User: How does this 76-residue minibinder sit on the copper chaperone PCu(A)C from an Anaerolineae bacterium?
Target: MKRYVVLILLTALSMSACTPKEGIEVRDAWMNPVSRGNNGAVYLVIHNYNETDDTVIGASSALADVVELHRSTMVNDVVQMQLLESVPLPAGETVEFTPGNLHITLNNLKQALQIGETFNVTLHFQNSADVTVSVEVHTGTDHSDH
Starting binder: DESEEEIKRRIAEIKAEIQRLQKQLKQLRKKIKEIEEDDNKDDGKDVEKDLEQEIDLIFEKIIELLVELRRLKRLQ

Predicted structure:
């Protein structure tokens, strides 16, 4: 008396699994050098890989008590700056914080920041987890390599 | 703890510097427009790039001054 369990060979479906990119990517964060007590403007690039819209609702840094979102415009050769409560991040789109457009303002910096130094900024989103990035201090003309 | 007189002086100085920088910005934008109207010269591209970089630096300085101006006006 013998019982053998015949193993059923499962037909393996060969599927190319491609995991879609997800989440918020923040890159290329930089700022000009600044003296202690002055204000700094942080520039960066945000891409929303999610299928749903999101929003930047704020930012923070250990080096500044007040961190704000600003839009810059030029009307009739006059530079204007507007405080923003938030910045929309449409699904699948890139939003650039560049001179003459958007920036993150660090008010009354607690220390001087010189070329070659780095520090952290944390971005806050309405629908996503915080993202912390390392901001590189350099001039805008020296940036760009990856 | 800045005095009211010192704050007023700094505000006036910042406004004057912003006005000076905006005049420079206007002059640089005029130069770029003149280069773009001369489409037949390729060497104009290098000069235009240098002018655009200078414009970006001036714009960043104006933004820094506007942020400080806003801070000082809150103290009044």
């Amino acid at each position: 008396m013998k019982r053998y369990v015949v193993l059923i060979l499962l037909t393996a479906l060969s599927m190319s699994a491609c995991t879609p990119k997800e989440g918020i990517e923040v890159r290329d964060a930089w700022m000009n050098p600044v003296s202690r007590g002055n204000n700094g403007a942080v520039y960066l690039v945000i891409h929303n890989y999610n299928e749903t819209d999101d929003t930047v609702i704020g930012a923070s840094s250990a080096l500044a008590d007040v961190v704000e979102l600003h839009r810059s415009t030029m009307v009739n050769d006059v530079v204007q700056m507007q405080l923003l409560e938030s910045v929309p991040l449409p699904a699948g789109e890139t939003v650039e914080f560049t001179p003459g457009n958007l920036h993150i303002t660090l008010n009354n910096l607690k220390q001087a920041l010189q070329i070659g130094e780095t520090f952290n900024v944390t971005l806050h989103f309405q629908n996503s987890a915080d993202v912390t990035v390392s901001v590189e201090v350099h001039t805008g003309t020296d940036h760009s390599d990856h | 703890d800045e005095s009211e007189e010192e704050i007023k002086r700094r505000i006036a100085e910042i406004k004057a510097e912003i006005q000076r920088l905006q005049k420079q910005l206007k002059q640089l934008r005029k130069k770029i427009k003149e280069i773009e109207e001369d489409d037949n010269k390729d060497d104009g591209k290098d000069v235009e790039k240098d002018l655009e970089q200078e414009i970006d630096l001036i714009f960043e300085k104006i933004i820094e001054l506007l942020v400080e101006l806003r801070r000082l006006k809150r103290l009044q």

Expert: Two helices make contact. The first meets target Met74 and Asp77 through Val79. The second lays Phe59, Ile63 and Val67 across the target's strands, while its Glu60 hydrogen-bonds to target Asn32 and its Arg70 pairs with target Glu68. All structures and binding effects here are computed, not measured, and may be mistaken.

User: Tell me plainly whether Lys15Gln helps or harms binding.

Expert: It is predicted to help greatly, and this mutant becomes the incumbent, the design to beat. The substitution removes a positive charge from the first helix, but neither side chain steadily touches the target, so contacts don't explain the gain.

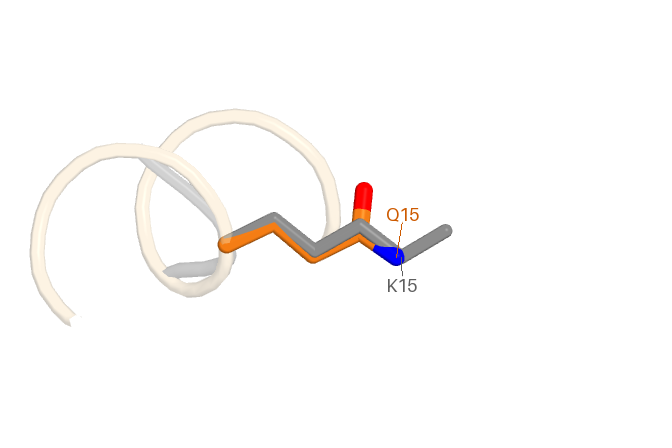
Lys15Gln, with the old side chain gray and the new orange; target residues, blue in these close-ups, are too distant to appear. The close-ups each come from a single predicted structure, whose polar contacts are dashed; only those that persist from model to model count as bonds in the text.

User: Is the interaction likely to be reinforced by Asp56Ser/Glu60Asp/Val67Ile?

Expert: Yes, the prediction has it reinforced, and all three carry forward. Where Asp56 only grazed target Pro99, serine rests against it and hydrogen-bonds to target Asn32. Asp60 keeps its predecessor's bond to Asn32 and adds one to target Tyr43. Ile67 stays on target Asn39 and Met81. Shorter polar side chains may fit better around Asn32, though no substitution can be credited individually.

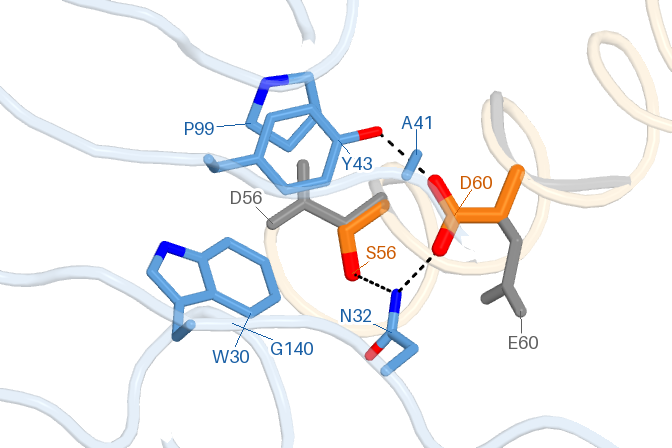
Glu60Asp and Asp56Ser near target Asn32, Tyr43 and Pro99.

User: Comment on whether Phe59Met/Leu66Glu favors or disfavors binding.

Expert: It disfavors predicted binding, so the incumbent stays. Met59 retains target Val79 and Gly100 but loses the ring's contact with Pro99. Glu66 puts a charge against target Met81, whose greasy side chain probably prefers leucine. Either could be responsible.

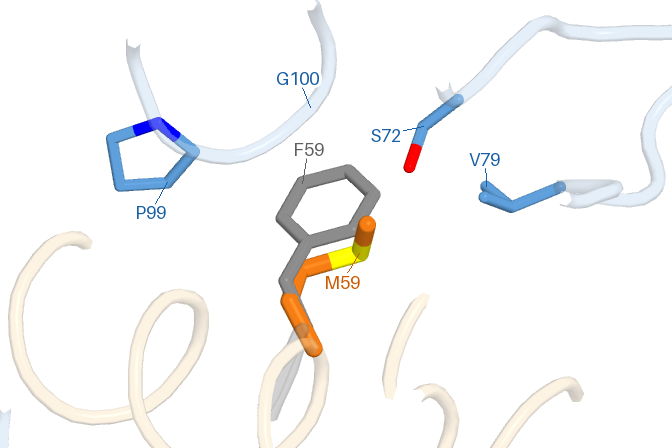
Phe59Met beside target Val79, Pro99 and Gly100.

User: Does Lys49Arg/Glu52Tyr/Phe59Lys tend to improve or spoil binding?

Expert: It is predicted to spoil it badly. The mutant has no reliable placement, so its contacts are unknown. Binder positions 49 and 52 had little or no contact, which makes my suspect the charged lysine replacing a ring on target Val79, Pro99 and Gly100.

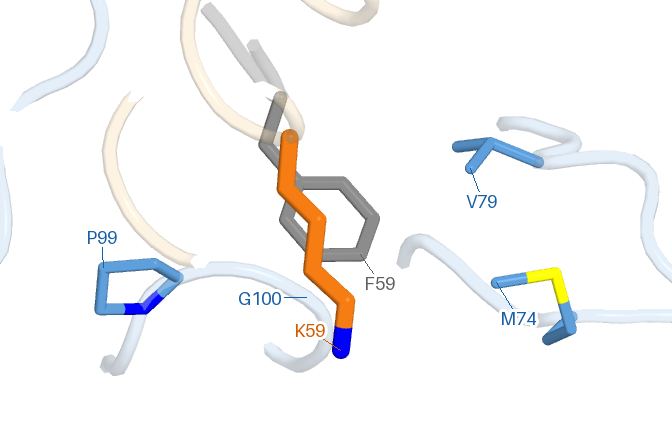
Phe59Lys with target Met74, Val79, Pro99 and Gly100.

User: Consider Leu25Ser/Ile67Val. Does it raise, lower or preserve binding?

Expert: It lowers predicted binding. Ser25 gives up leucine's contact with target Met74, while Val67 keeps target Asn39 and Met81 and adds Thr105. Both substitutions trim nonpolar surface, a plausible cost even though binder Arg29 gains a salt bridge to target Asp77.

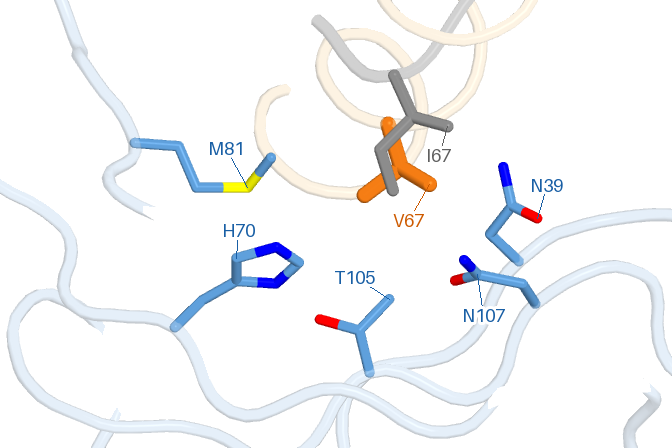
Ile67Val among target Asn39, Met81 and Thr105.

User: Tag Ser56Asn/Leu57Ala/Leu66Phe as better, worse or tie.

Expert: Worse, as modelled. Asn56 keeps target Pro99 but lacks serine's hydrogen bond to target Asn32, and Ala57 loses leucine's contact with that same residue. Phe66 adds target Val79 to Met81, which may not make up for letting go of Asn32 at both positions.

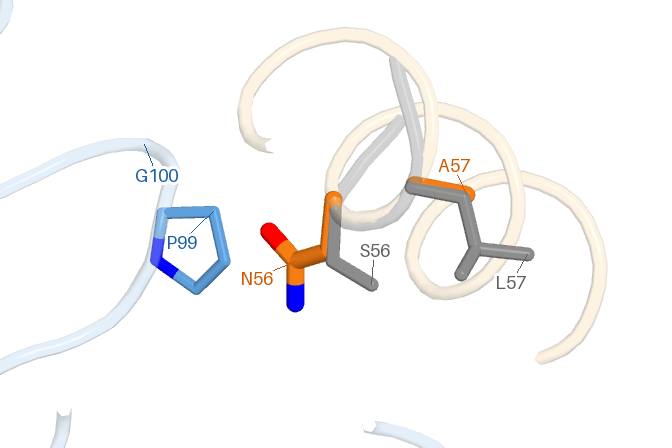
Ser56Asn and Leu57Ala with target Pro99 and Gly100.

User: Does Leu57Tyr/Asp60Asn/Ile63Asp help or harm?

Expert: It harms predicted binding. Tyr57 loses target Asn32, while Asn60 preserves the hydrogen bonds to target Asn32 and Tyr43. Asp63 leaves target Met81 and bonds to target Tyr43, Ser72 and the Gly100 backbone. Those bonds may not repay the cost of stripping water from a charge where isoleucine used to sit.

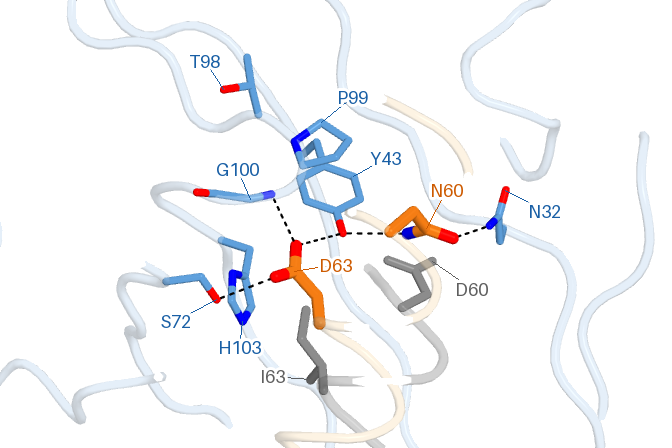
Ile63Asp and Asp60Asn near target Asn32, Tyr43, Ser72 and Gly100.

User: Is Ser56Asp/Leu57Ala/Glu64Asp likely to reinforce the interaction?

Expert: No, predicted binding stays about the same, and the incumbent remains. Asp56 loses the bond to target Asn32, which Ala57 only brushes. Asp64 keeps glutamate's hydrogen bonding to target Asn39, adds a bond from its own backbone and touches target Asn38. Gains on that loop may offset the losses, or the lost contacts may matter little.

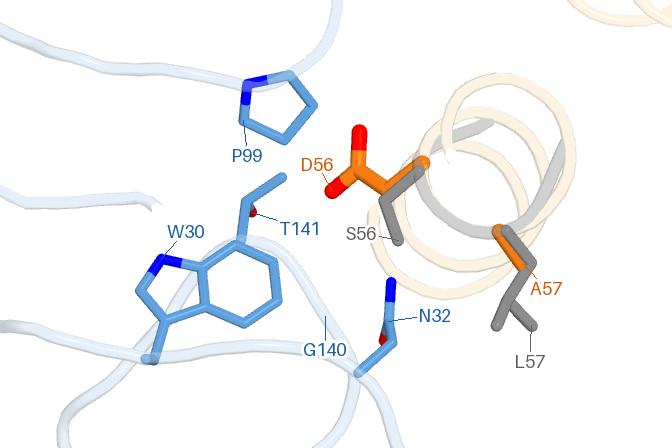
Ser56Asp and Leu57Ala near target Trp30, Asn32 and Pro99.

User: Does Leu25Phe/Ser56Ile favor or disfavor binding?

Expert: The prediction is that it disfavors binding. Phe25 keeps target Met74 and also reaches Val79. Ile56 stays on target Pro99 but has no hydroxyl to offer target Asn32. Its branched bulk may fit poorly there, though the phenylalanine could also contribute.

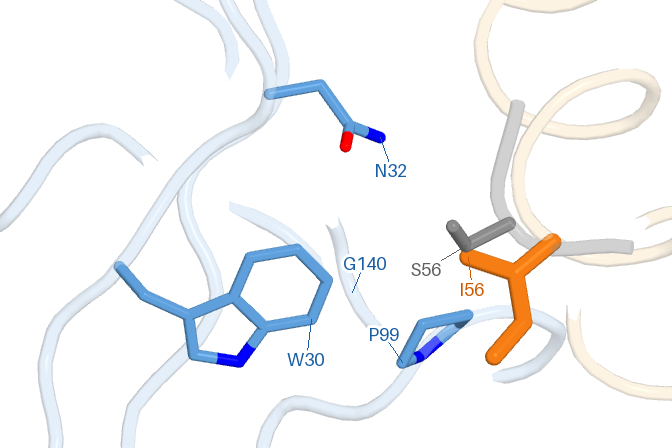
Ser56Ile beside target Trp30, Asn32 and Pro99.

User: Let me know whether Gln22Met/Ser56Met/Glu64Tyr tends to improve or spoil binding.

Expert: It spoils predicted binding severely. Met22 still touches target Val78 but loses glutamine's hydrogen bond to the target Val79 backbone. Met56 leaves target Asn32 and Pro99 for Thr98, and Tyr64 trades the bonds with target Asn39 for one to Asn38. Three polar anchors change together, so the blame can't be divided.

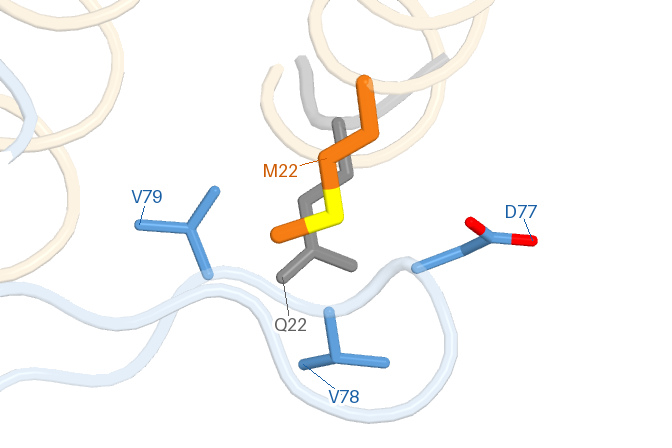
Gln22Met alongside target Asp77, Val78 and Val79.

User: Does Lys49Glu raise, lower or preserve binding?

Expert: It roughly preserves predicted binding and isn't adopted. Lysine only skims target Thr141, while the glutamate bonds to it through its own backbone. Reversing the charge makes little difference, suggesting a peripheral position.

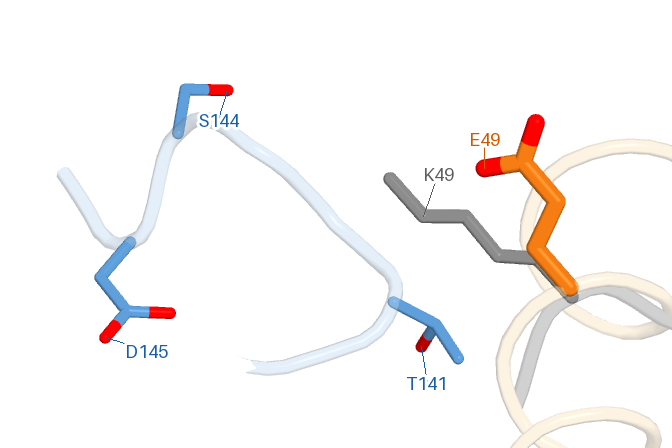
Lys49Glu near target Thr141, Ser144 and Asp145.

User: Better, worse or tie for Lys49Arg/Ser56Asp/Phe59Tyr?

Expert: Predicted worse. Arg49 makes no lasting contact, and Tyr59 covers target Val79, Pro99 and Gly100 just as phenylalanine does. Asp56 loses the bond to target Asn32 and nearly leaves Pro99, while binder Ile63 comes off target Met81. Ser56Asp also appeared in a tie, so any cost it carries seems to depend on the accompanying substitutions.

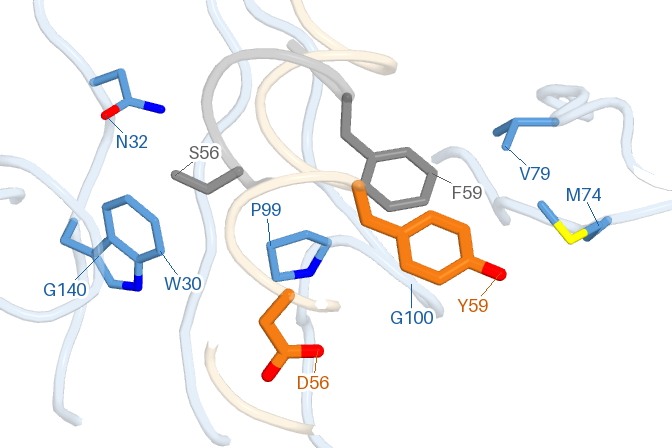
Phe59Tyr and Ser56Asp with target Asn32, Val79, Pro99 and Gly100.

User: Tell me whether Gln53Ala/Glu64Asn helps or harms.

Expert: It helps in the prediction, and this mutant is the new incumbent. Ala53 touches target Gly140, where glutamine touched Thr139. Asn64 keeps the hydrogen bonding to target Asn39, adds a bond from its own backbone and contacts target Asn38. Binder Ile67 also gains target Asn107. A short side chain seems to suit the Asn39 loop, but Asp64 made the same contacts in a tie, so Ala53 may matter too.

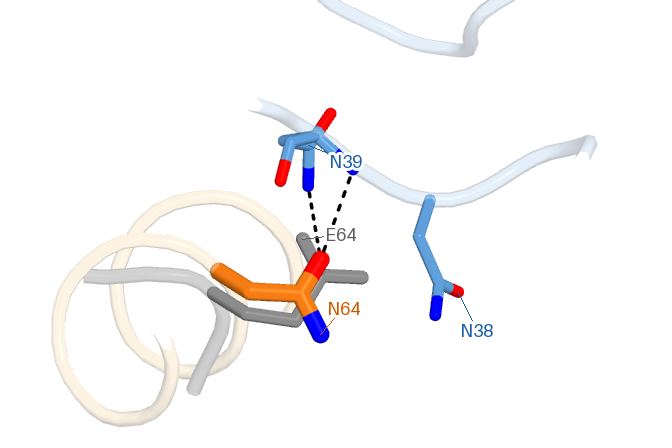
Glu64Asn against target Asn38 and Asn39.

User: Is the interaction likely to be reinforced by Leu25Glu/Ile67Asn?

Expert: No, it is predicted to be heavily undermined. Glu25 loses target Met74. Isoleucine at 67 spanned target Asn39, Met81, Thr105 and Asn107, whereas asparagine scarcely reaches Asn39. Making both positions polar probably leaves the target's two methionines less well covered.

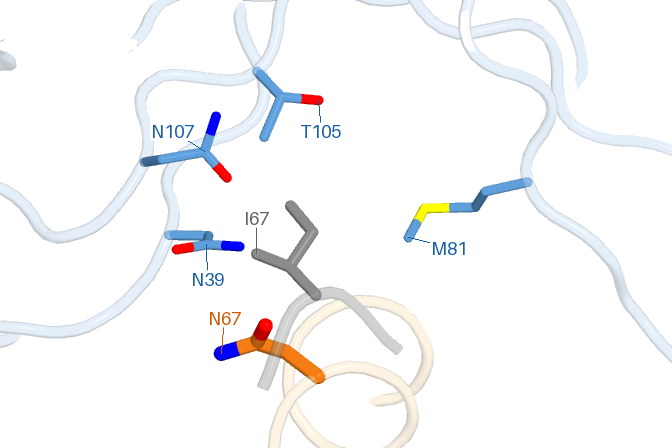
Ile67Asn with target Asn39, Met81, Thr105 and Asn107.

User: Comment on whether Gln19Lys favors or disfavors binding.

Expert: It does neither in the prediction, and Gln19 stays. Neither side chain at this first-helix position holds a contact with the target, which fits the lack of effect.

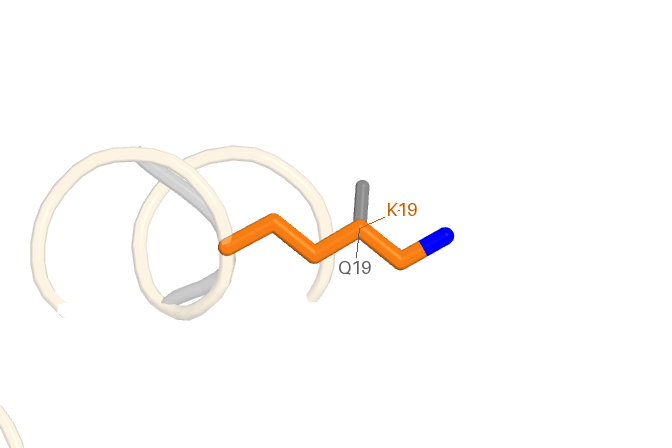
Gln19Lys, with no target residue near enough to draw.

User: Does Lys49Arg/Ser56Phe tend to improve or spoil binding?

Expert: It spoils predicted binding by a wide margin. Binder position 49 is out of contact either way. Phe56 loses the bond to target Asn32 and lies on target Thr98 and Pro99. The binder shifts, taking Leu57 off target Asn32 and Ile63 off target Met81, perhaps to make room for the ring.

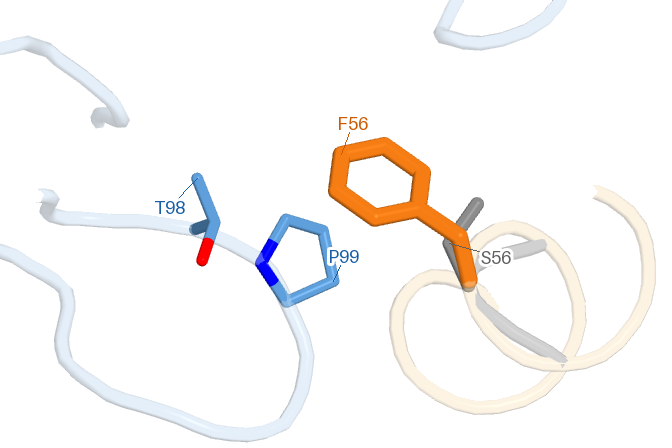
Ser56Phe against target Thr98 and Pro99.

User: Consider Phe59Tyr. Does it raise, lower or preserve binding?

Expert: Predicted binding is about preserved, and the incumbent keeps Phe59. Both rings cover target Val79, Pro99 and Gly100, so the hydroxyl appears tolerated. That suggests tyrosine wasn't the main problem in Lys49Arg/Ser56Asp/Phe59Tyr.

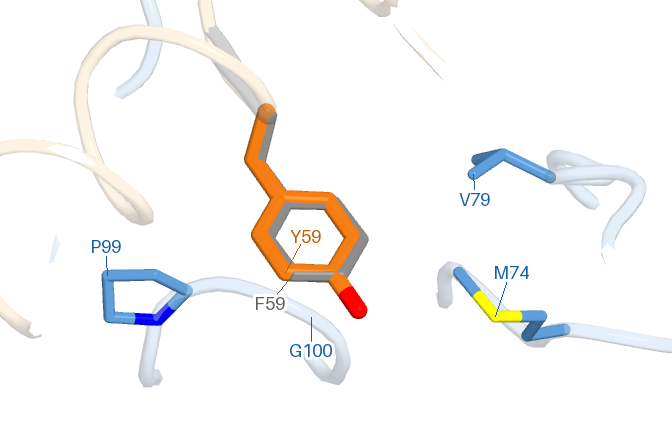
Phe59Tyr beside target Val79, Pro99 and Gly100.

User: Tag Ser56Phe alone as better, worse or tie.

Expert: Far worse, as computed, so it needs no help from Lys49Arg to do damage. The ring meets target Trp30, Thr98 and Pro99, and the bond to target Asn32 disappears. Binder Asp60 stops resting on target Tyr43, and binder Asn64 loses part of its hold on target Asn38 and Asn39. Since an Asp56 mutant also lost the Asn32 bond yet tied, bulk is the likelier cause.

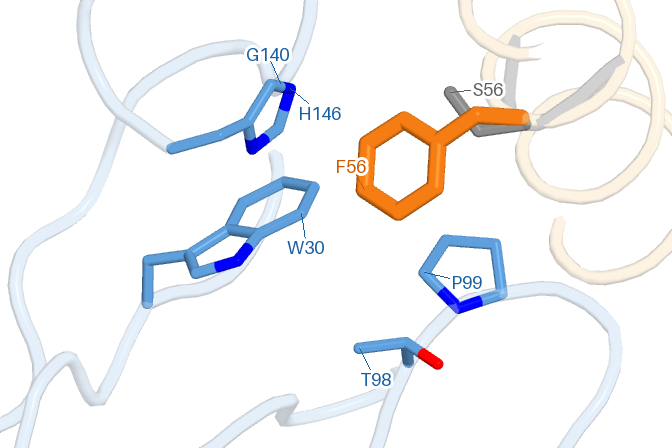
Ser56Phe among target Trp30, Thr98 and Pro99.

User: Which design is best overall?

Expert: The one carrying Lys15Gln/Gln53Ala/Asp56Ser/Glu60Asp/Glu64Asn/Val67Ile. It is predicted to bind far better than the start, with a confidently modelled interface.
Final binder: DESEEEIKRRIAEIQAEIQRLQKQLKQLRKKIKEIEEDDNKDDGKDVEKDLEAEISLIFDKIINLLIELRRLKRLQ

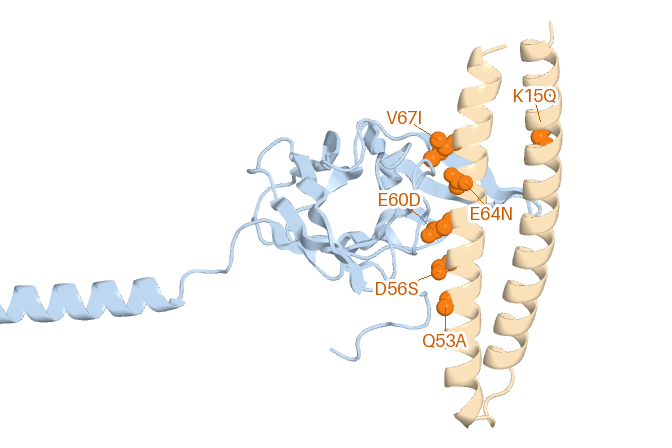
The final complex, with the target pale blue, the binder pale orange and side chains that differ from the start as orange spheres.

User: What does this target want from a binder?

Expert: The predictions favor a nonpolar center bordered by short polar side chains. The center has an aromatic ring at binder position 59, over target Val79, Pro99 and Gly100. Around it, Leu25 covers target Met74, and Ile63, Leu66 and Ile67 cover target Met81, though the evidence for those four comes from combined substitutions.

At the border, they favor a small residue at binder position 56, preferably serine, with Asp60 bonding to target Asn32 and Tyr43 and Asn64 bonding to target Asn39. The best design also keeps Gln22 on the target Val79 backbone and salt bridges from Lys26 and Arg70 to target Asp77 and Glu68. Binder positions 19 and 49 look tolerant, while Gln15 brings a large predicted gain that contacts leave unexplained.

The predictions weigh against bulk at binder position 56, and against charged or small polar residues in the nonpolar center, even when they bring new hydrogen bonds.